# Reading a minibinder's interface with an acyl carrier protein

The surface this binder covers is mostly helical, a small hydrophobic patch bordered by polar and charged side chains, many of them acidic. It belongs to an acyl carrier protein from Acidobacteriaceae, and the binder is a 77-residue miniprotein that meets it with two helices.

Target sequence: MSESIQDRVLRVIATTRRVPPETVRADSTFEELGIDSLDRINILFELESEFDIEIDDEHAKQVTTLQQMIDGITQLVDAKNAHPPED

Starting binder: SLGPEEMRRAIIKALMAWARQQAKGYNVEVRRLDRLIAQAKGDGDDEAEAGYTAQLQMARAEKKPYLILWKTLLSML

This is the structural model for those sequences.
Amino acid sequence: MSESIQDRVLRVIATTRRVPPETVRADSTFEELGIDSLDRINILFELESEFDIEIDDEHAKQVTTLQQMIDGITQLVDAKNAHPPED
Amino acid sequence: SLGPEEMRRAIIKALMAWARQQAKGYNVEVRRLDRLIAQAKGDGDDEAEAGYTAQLQMARAEKKPYLILWKTLLSML
């Protein structure tokens, strides 16, 4: 229950690429990880399932770094939580 | 009213939504196979592990055309 949004994003990437988790860091580049534009789209759709969110098509097109991906997911998850379900 | 450009964009976006849903439909199968591979590894069942790995590779190959379609359609917007 204590896994951060960043750690969950990095885990999804490592699992999808079938690489050891320690090889995927927030400051890694997609080029270093061998992640092409199709792989990036695949990862984003996996992240939509992981976090139960919808990533806007234009933002999906514009994500070019792992940090941008993490920041974008964090923003969407935070926005989802900002609409309180139970008050 | 919708002009031709607005109708074109609407059609492209509908096809993108469909392609996205098809690709995401494989996510359930991929996750299931990932769990089965891990279990087979833990059990030392090399034959099961190899079989599930082959199924995972096939599921990923079946997913890929929908990812390509989505990317192609996005470029048309």
């Amino acid at each position: 229950m204590s896994e951060s949004i960043q750690d969950r994003v990095l885990r999804v990437i490592a699992t999808t690429r079938r690489v050891p988790p320690e090889t995927v860091r927030a400051d890694s580049t997609f080029e270093e990880l061998g992640i092409d534009s199709l792989d990036r789209i695949n990862i984003l759709f996996e992240l939509e399932s992981e976090f139960d969110i919808e990533i806007d098509d234009e933002h999906a097109k514009q994500v070019t770094t792992l940090q941008q991906m993490i920041d974008g997911i964090t923003q969407l998850v935070d926005a989802k939580n900002a609409h309180p379900p139970e008050d | 009213s919708l002009g031709p450009e607005e109708m074109r964009r609407a059609i492209i976006k509908a096809l993108m939504a469909w392609a996205r849903q098809q690709a995401k439909g494989y996510n359930v199968e991929v996750r299931r196979l990932d769990r089965l591979i891990a279990q087979a590894k833990g059990d030392g069942d090399d034959e099961a592990e190899a079989g599930y790995t082959a199924q995972l590779q096939m599921a990923r190959a079946e997913k890929k055309p929908y990812l390509i379609l989505w990317k192609t359609l996005l470029s048309m917007l």

All structures here are modelled, so every effect on binding is a prediction and not a measurement. Each round makes two replacements in the reference, the best design so far, and is compared with it.

At the start, binder helix 1 runs past the target's F45 and E48, while helix 2 lies across the target's L38, I41 and N42 and also reaches F45.

## Round 1: K24→R and L67→Q

With K24→R and L67→Q, the design ranks far worse than the start. In the reference, binder K24 forms a salt bridge with target E48, and binder L67 nestles among the target's L38, N42 and F45. The variant has no reliable placement, so its contacts are unknown. Arginine keeps the charge, which makes the polar glutamine in a largely hydrophobic spot the likelier culprit.

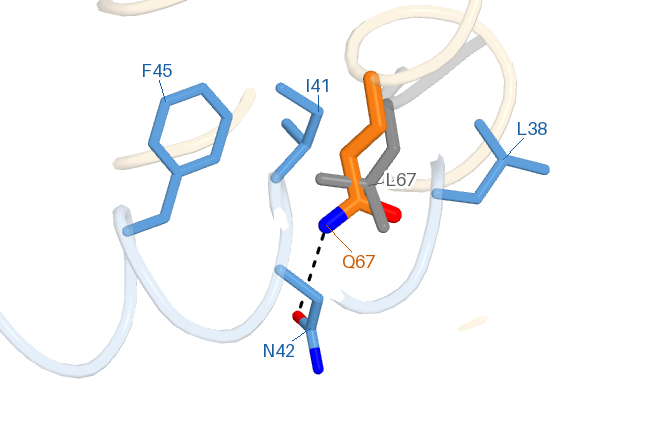
L67→Q beside target L38, I41, N42 and F45, with the old side chain in gray, the new one in orange and the target's residues in blue. Only one of the repeated predictions is pictured each time, with dashes for its possible hydrogen bonds; the discussion ignores those that don't recur across predictions.

## Round 2: R20→F and L67→Q

Pairing R20→F with L67→Q sends computed binding sharply down. Binder R20, on helix 1, lies against target F45, forms salt bridges with E48, E54 and D57, and hydrogen-bonds to the backbone of I55. The variant docks differently, with F20 against target I41 and F45, and Q67 touching F45 and hydrogen-bonding to E48. Losing either the charge pairing or the leucine's fit could explain the drop.

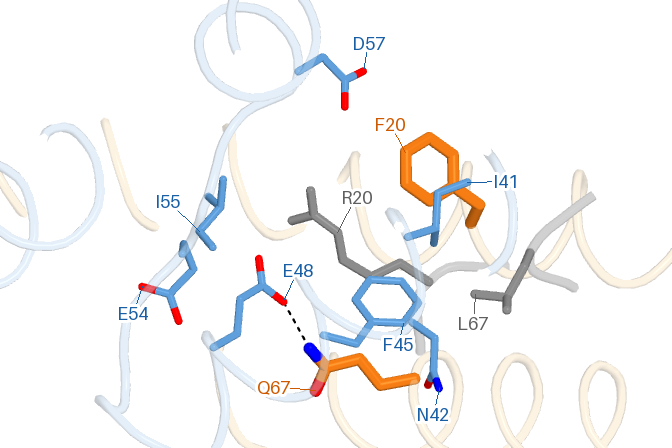
R20→F and L67→Q among target I41, N42, F45, E48, E54, I55 and D57.

## Round 3: A23→R and K71→T

The variant carrying A23→R and K71→T ranks lower. R23 keeps the alanine's contact with target F45 and pairs with E48, but binder K24 loses its own bridge to E48, so the new bond may be only an exchange. On helix 2, T71 touches target L38 and I41 without the lysine's hydrogen bond to S37. The start remains the reference.

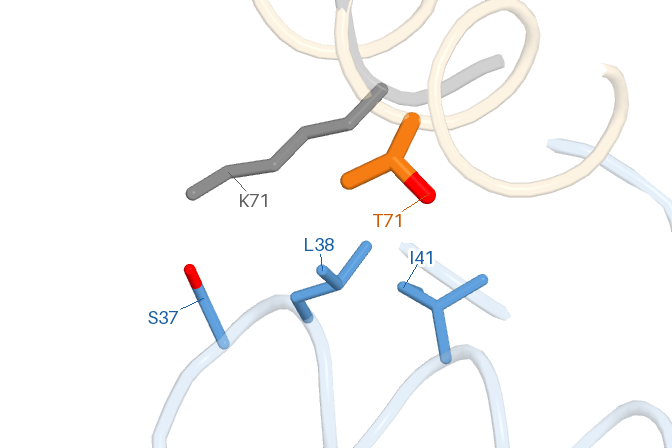
K71→T next to target S37, L38 and I41.

## Round 4: R20→W and I68→W

R20→W and I68→W make the design far less likely to bind, by the model. One replacement removes the arginine that engages the target's acidic side chains, and the other puts a large ring where isoleucine rests on target L38. Lost charge and added bulk are both plausible causes, but there is no dependable complex to check them against.

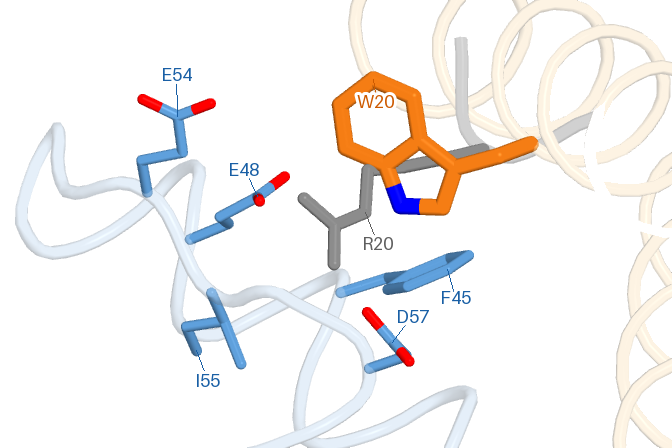
R20→W with target F45, E48, E54, I55 and D57.

## Round 5: L67→Y and I68→S

After L67→Y and I68→S, computed binding falls steeply. In the reference, both of these helix 2 residues cover target L38, and L67 extends to N42 and F45. The model cannot place the variant with confidence. Tyrosine may be too large for the leucine's space, and serine offers little hydrophobic surface.

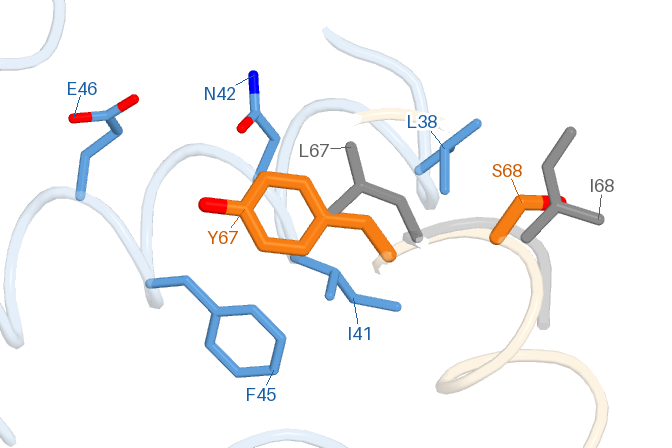
L67→Y and I68→S facing target L38, I41, N42, F45 and E46.

## Round 6: R20→K and M58→Q

With R20→K and M58→Q, the design ranks far better and becomes the reference. K20 lies along target F45 and E48 and keeps the E48 salt bridge, giving up the arginine's links to E54, D57 and I55. Elsewhere, binder K13 pairs with target D57 and binder R31 with target E46, while binder N27 loses its hydrogen bonds to target F45 and S49.

Position 58, on helix 2, makes no lasting target contact as methionine or glutamine. The gain could come from the rearranged charge pairs or from an effect of Q58 on the binder itself, and this round cannot separate them.

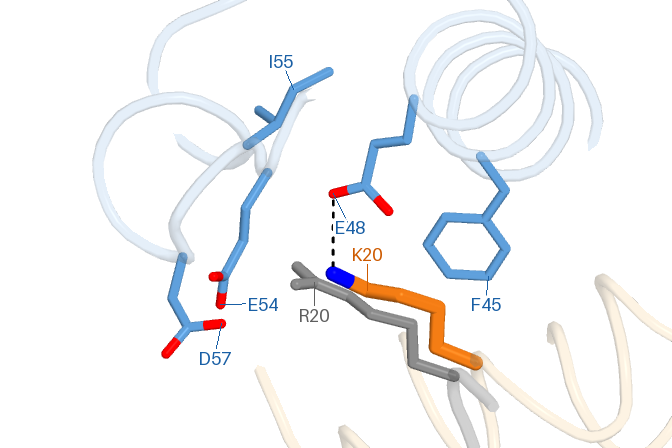
R20→K alongside target F45, E48, E54, I55 and D57.

## Round 7: K20→I and L77→D

K20→I with L77→D ranks far below the new reference, and no trustworthy docking emerges. Isoleucine cannot reproduce the lysine's salt bridge to target E48. At the binder's tail, L77 leans on target D57, so an aspartate there would bring like charges together. Both replacements seem poorly matched to an acidic surface.

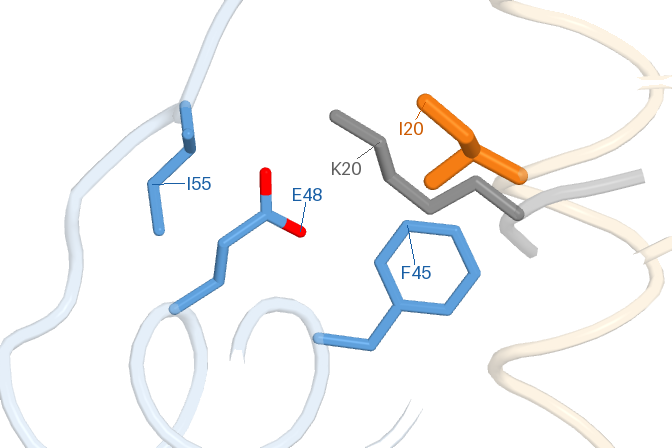
K20→I near target F45, E48 and I55.

## Round 8: K13→L and R60→Q

Computed binding goes up with K13→L and R60→Q, and both are carried forward. Binder R60, on helix 2, sits close to the target's R18, another positive charge, whereas the neutral Q60 only brushes it. On helix 1, L13 gives up the salt bridge to target D57 and keeps just a faint contact. Relief of repulsion is an appealing explanation, though neither replacement is tested alone.

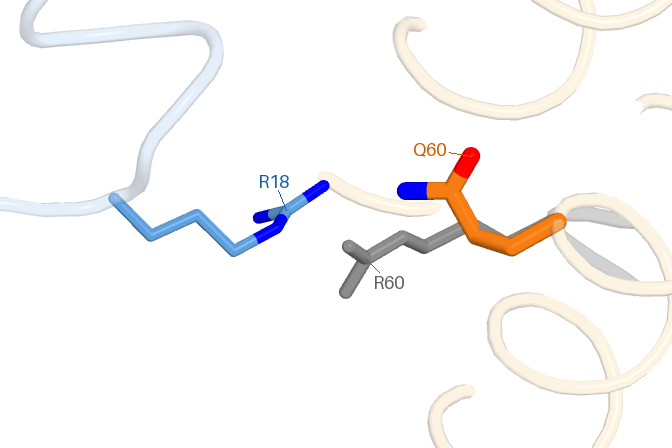
R60→Q opposite target R18.

## Round 9: L67→H and W70→H

L67→H and W70→H leave the design less likely to bind, by the model. H67 hydrogen-bonds to target N42 and still meets F45, but lets go of L38. Binder W70, on helix 2, spans target I41, F45 and A60; of these H70 retains only F45, and it hydrogen-bonds to D57. The new polar bonds apparently do not repay the lost hydrophobic cover.

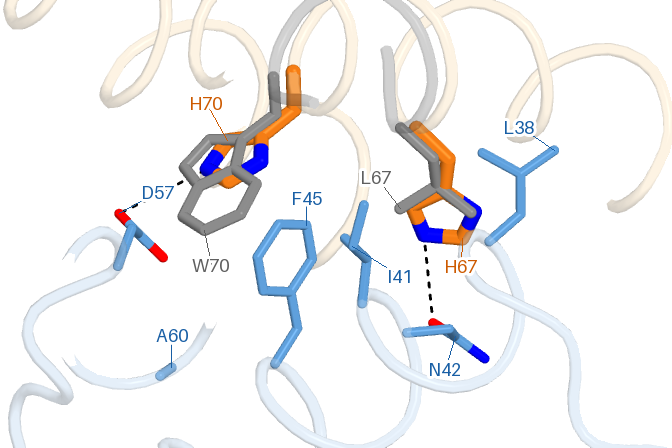
L67→H and W70→H against target L38, I41, N42, F45, D57 and A60.

## Round 10: K20→Y and K64→I

The combination of K20→Y and K64→I ranks far lower. The binder shifts, and Y20 spreads over target I41, F45, I55, D56, D57 and A60, with a hydrogen bond to the I55 backbone. The lysine's bridge to target E48 is gone, I64 lacks K64's contact with target L38, and binder D34 parts from target R18. One well-surrounded side chain may come at the expense of the wider interface.

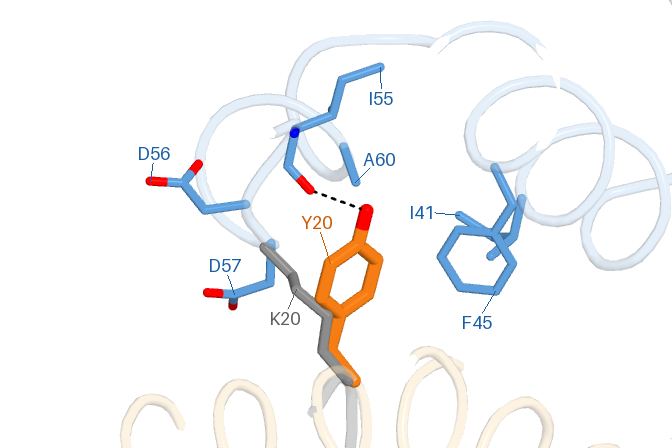
K20→Y with target I41, F45, I55, D56, D57 and A60, the old binder superimposed on the new pose.

## Round 11: K24→L and V30→W

Introducing K24→L and V30→W lowers computed binding. Binder K24 lies against target F45 and bridges to E48, while L24 merely grazes F45 and S49. Farther along helix 1, W30 settles onto target T16 and R18, where valine hardly reaches. That added contact does not rescue the design, perhaps because the E48 pairing matters more.

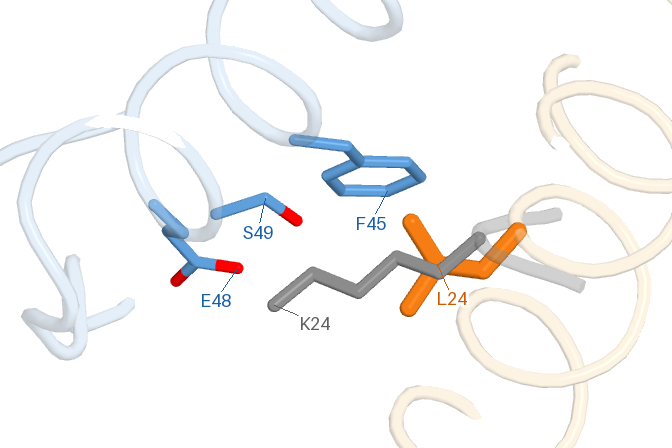
K24→L beside target F45, E48 and S49.

## Round 12: K20→R and I68→A

With K20→R and I68→A, the design ranks about the same, and the reference stands. Arginine keeps the bridge to target E48 and regains E54 and the I55 backbone, while A68 still touches target L38. Either positive residue seems workable at position 20, which cautions against crediting lysine alone for round 6.

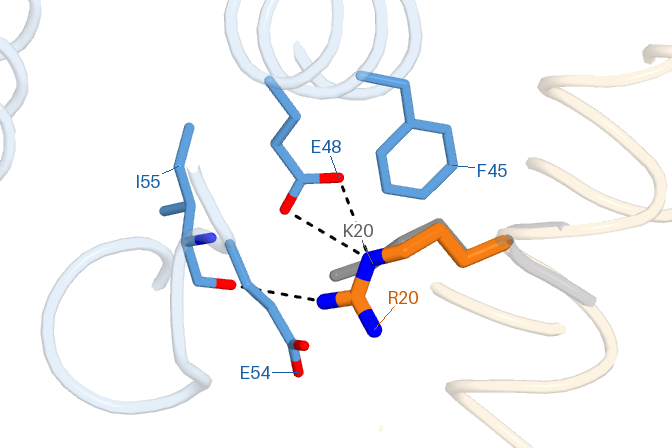
K20→R with target F45, E48, E54 and I55.

## Round 13: Q60→Y and L67→I

Q60→Y and L67→I bring computed binding far down. Y60 gains a hydrogen bond to target E46, and I67 keeps the leucine's partners, target L38, N42 and F45, while adding I41. Binder K64 slips off target L38 and binder L77 off target D57, but the contacts do not explain so large a fall.

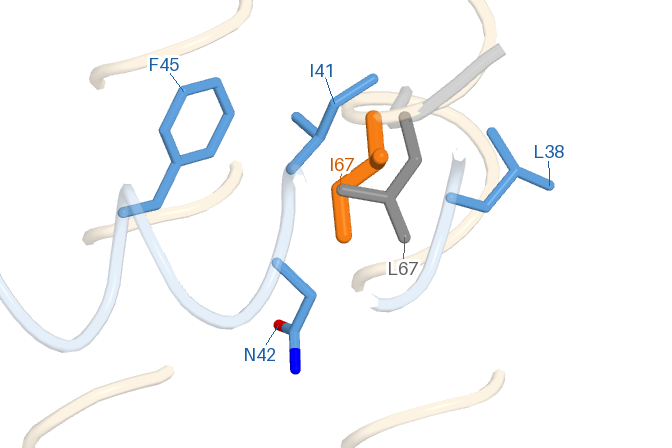
L67→I among target L38, I41, N42 and F45.

## Round 14: K24→L and L74→I

The design with K24→L and L74→I ranks worse. L24 touches target F45 but cannot pair with E48. Near the end of helix 2, I74 keeps the leucine's contact with target D57 and loses K61. Both variants containing L24 have now fallen behind, which suggests that the lysine's charge is useful, although each carries another replacement.

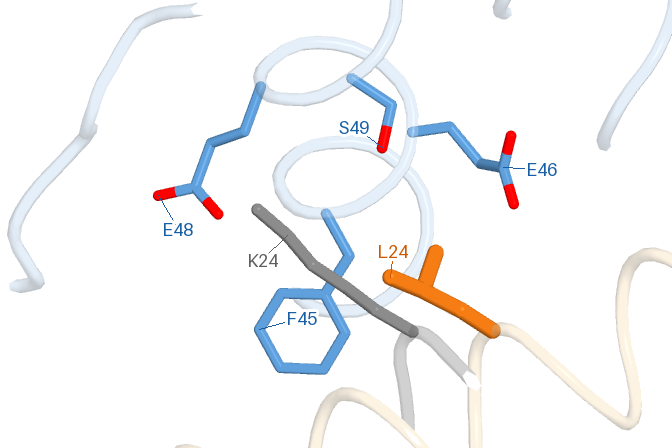
K24→L near target F45, E46, E48 and S49.

## Round 15: K20→I and K71→N

By the model, K20→I with K71→N is much less likely to bind. I20 holds on to target F45 but loses E48. N71 reaches only target I41, dropping the lysine's contact with L38 and hydrogen bond to S37. Every uncharged residue tried at position 20 has accompanied a large loss, so that replacement is the stronger suspect.

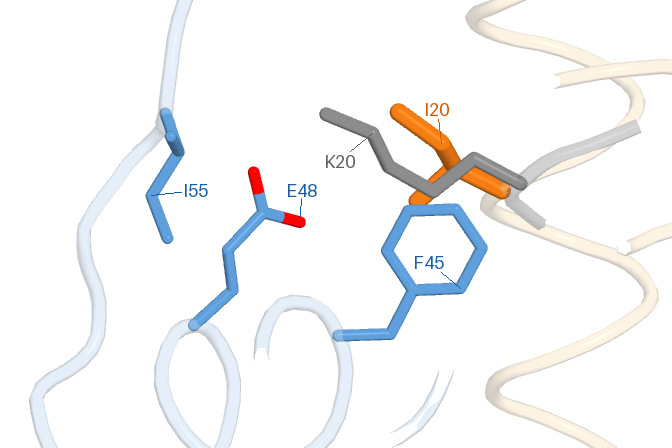
K20→I facing target F45, E48 and I55.

## Round 16: L13→K and W70→F

Computed binding is essentially unchanged by L13→K and W70→F, and neither is kept. The restored K13 only skims target D57, without its earlier salt bridge. F70 covers target I41 and F45 but not A60, which binder L74 now touches. A smaller aromatic ring appears able to do most of the tryptophan's work.

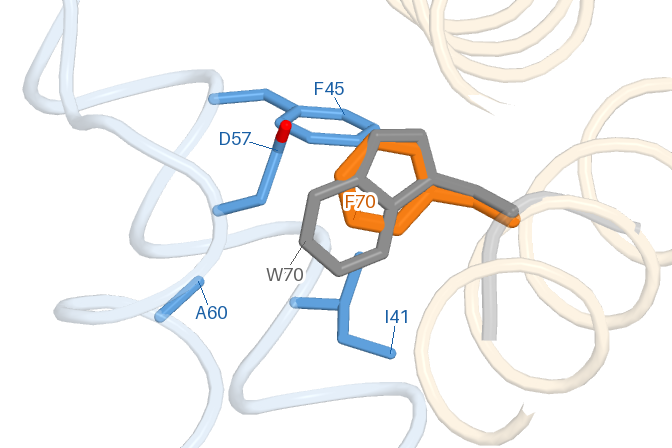
W70→F against target I41, F45, D57 and A60.

## Round 17: V30→E and K71→A

V30→E and K71→A give a design that ranks about level with the reference, which stays in place. E30 forms a salt bridge with target R18. A71 loses the hydrogen bond to target S37 and has only slight contact with L38 and I41. A gain may be offsetting a loss, or neither position may matter much.

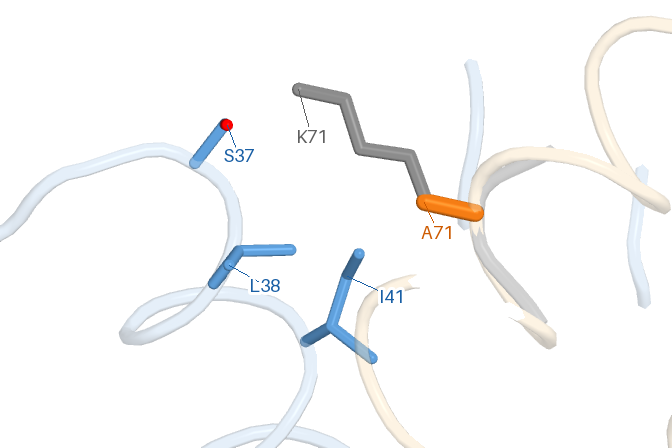
K71→A next to target S37, L38 and I41.

## Round 18: W70→F and M76→Q

With W70→F and M76→Q, the design is about as likely to bind, by the model, and the reference is retained. F70 again sits on target I41 and F45, while position 76 on helix 2 has no persistent target contact in either form. With its companion away from the interface, this is clearer evidence that phenylalanine can stand in for tryptophan.

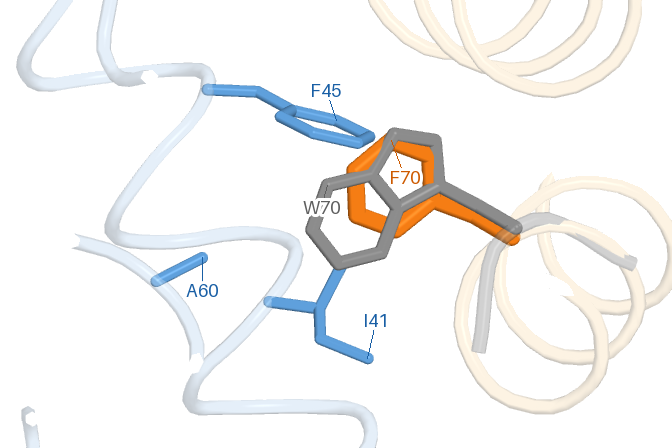
W70→F with target I41, F45 and A60.

## The best design

The round 8 design is the overall best and ranks far higher than the start. It carries R20→K and M58→Q from round 6, together with K13→L and R60→Q.

Final binder: SLGPEEMRRAIILALMAWAKQQAKGYNVEVRRLDRLIAQAKGDGDDEAEAGYTAQLQQAQAEKKPYLILWKTLLSML

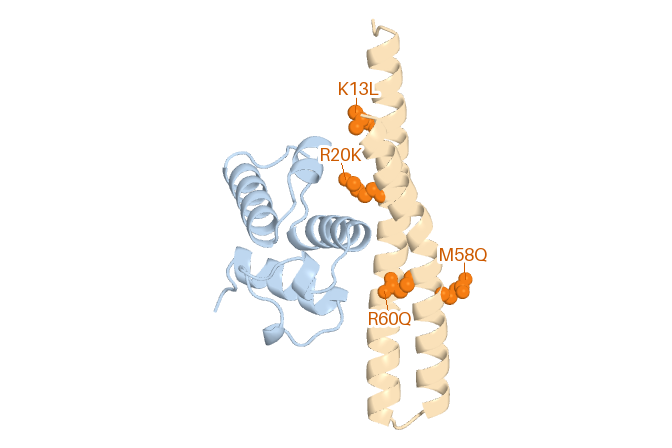
The whole final complex, with the target in pale blue, the binder in pale orange and the side chains that differ from the start as orange spheres.

## What this target wants from a binder

The predictions favor hydrophobic cover over the target's L38, I41 and F45, supplied mainly by helix 2. Leucine is the choice at binder position 67: designs with glutamine, tyrosine, histidine or even isoleucine all rank lower, though always with a second replacement present. Position 70 suits a hydrophobic aromatic ring, tryptophan or phenylalanine. Positions 68 and 71 look more forgiving, since each accepts alanine in one pairing.

On helix 1, the predictions favor long, positive side chains that can lie across target F45 and reach E48: lysine or arginine at binder position 20, and lysine at 24. Near the target's R18 the preferred charge appears to reverse, with binder D34 supplying a salt bridge and a neutral glutamine at binder position 60.

The modelled results argue against hydrophobic replacements at binder positions 20 and 24, polar or bulky ones at 67, and probably like charges facing each other across the interface. Extra contacts alone are a poor guide, since several variants gain them and still rank worse.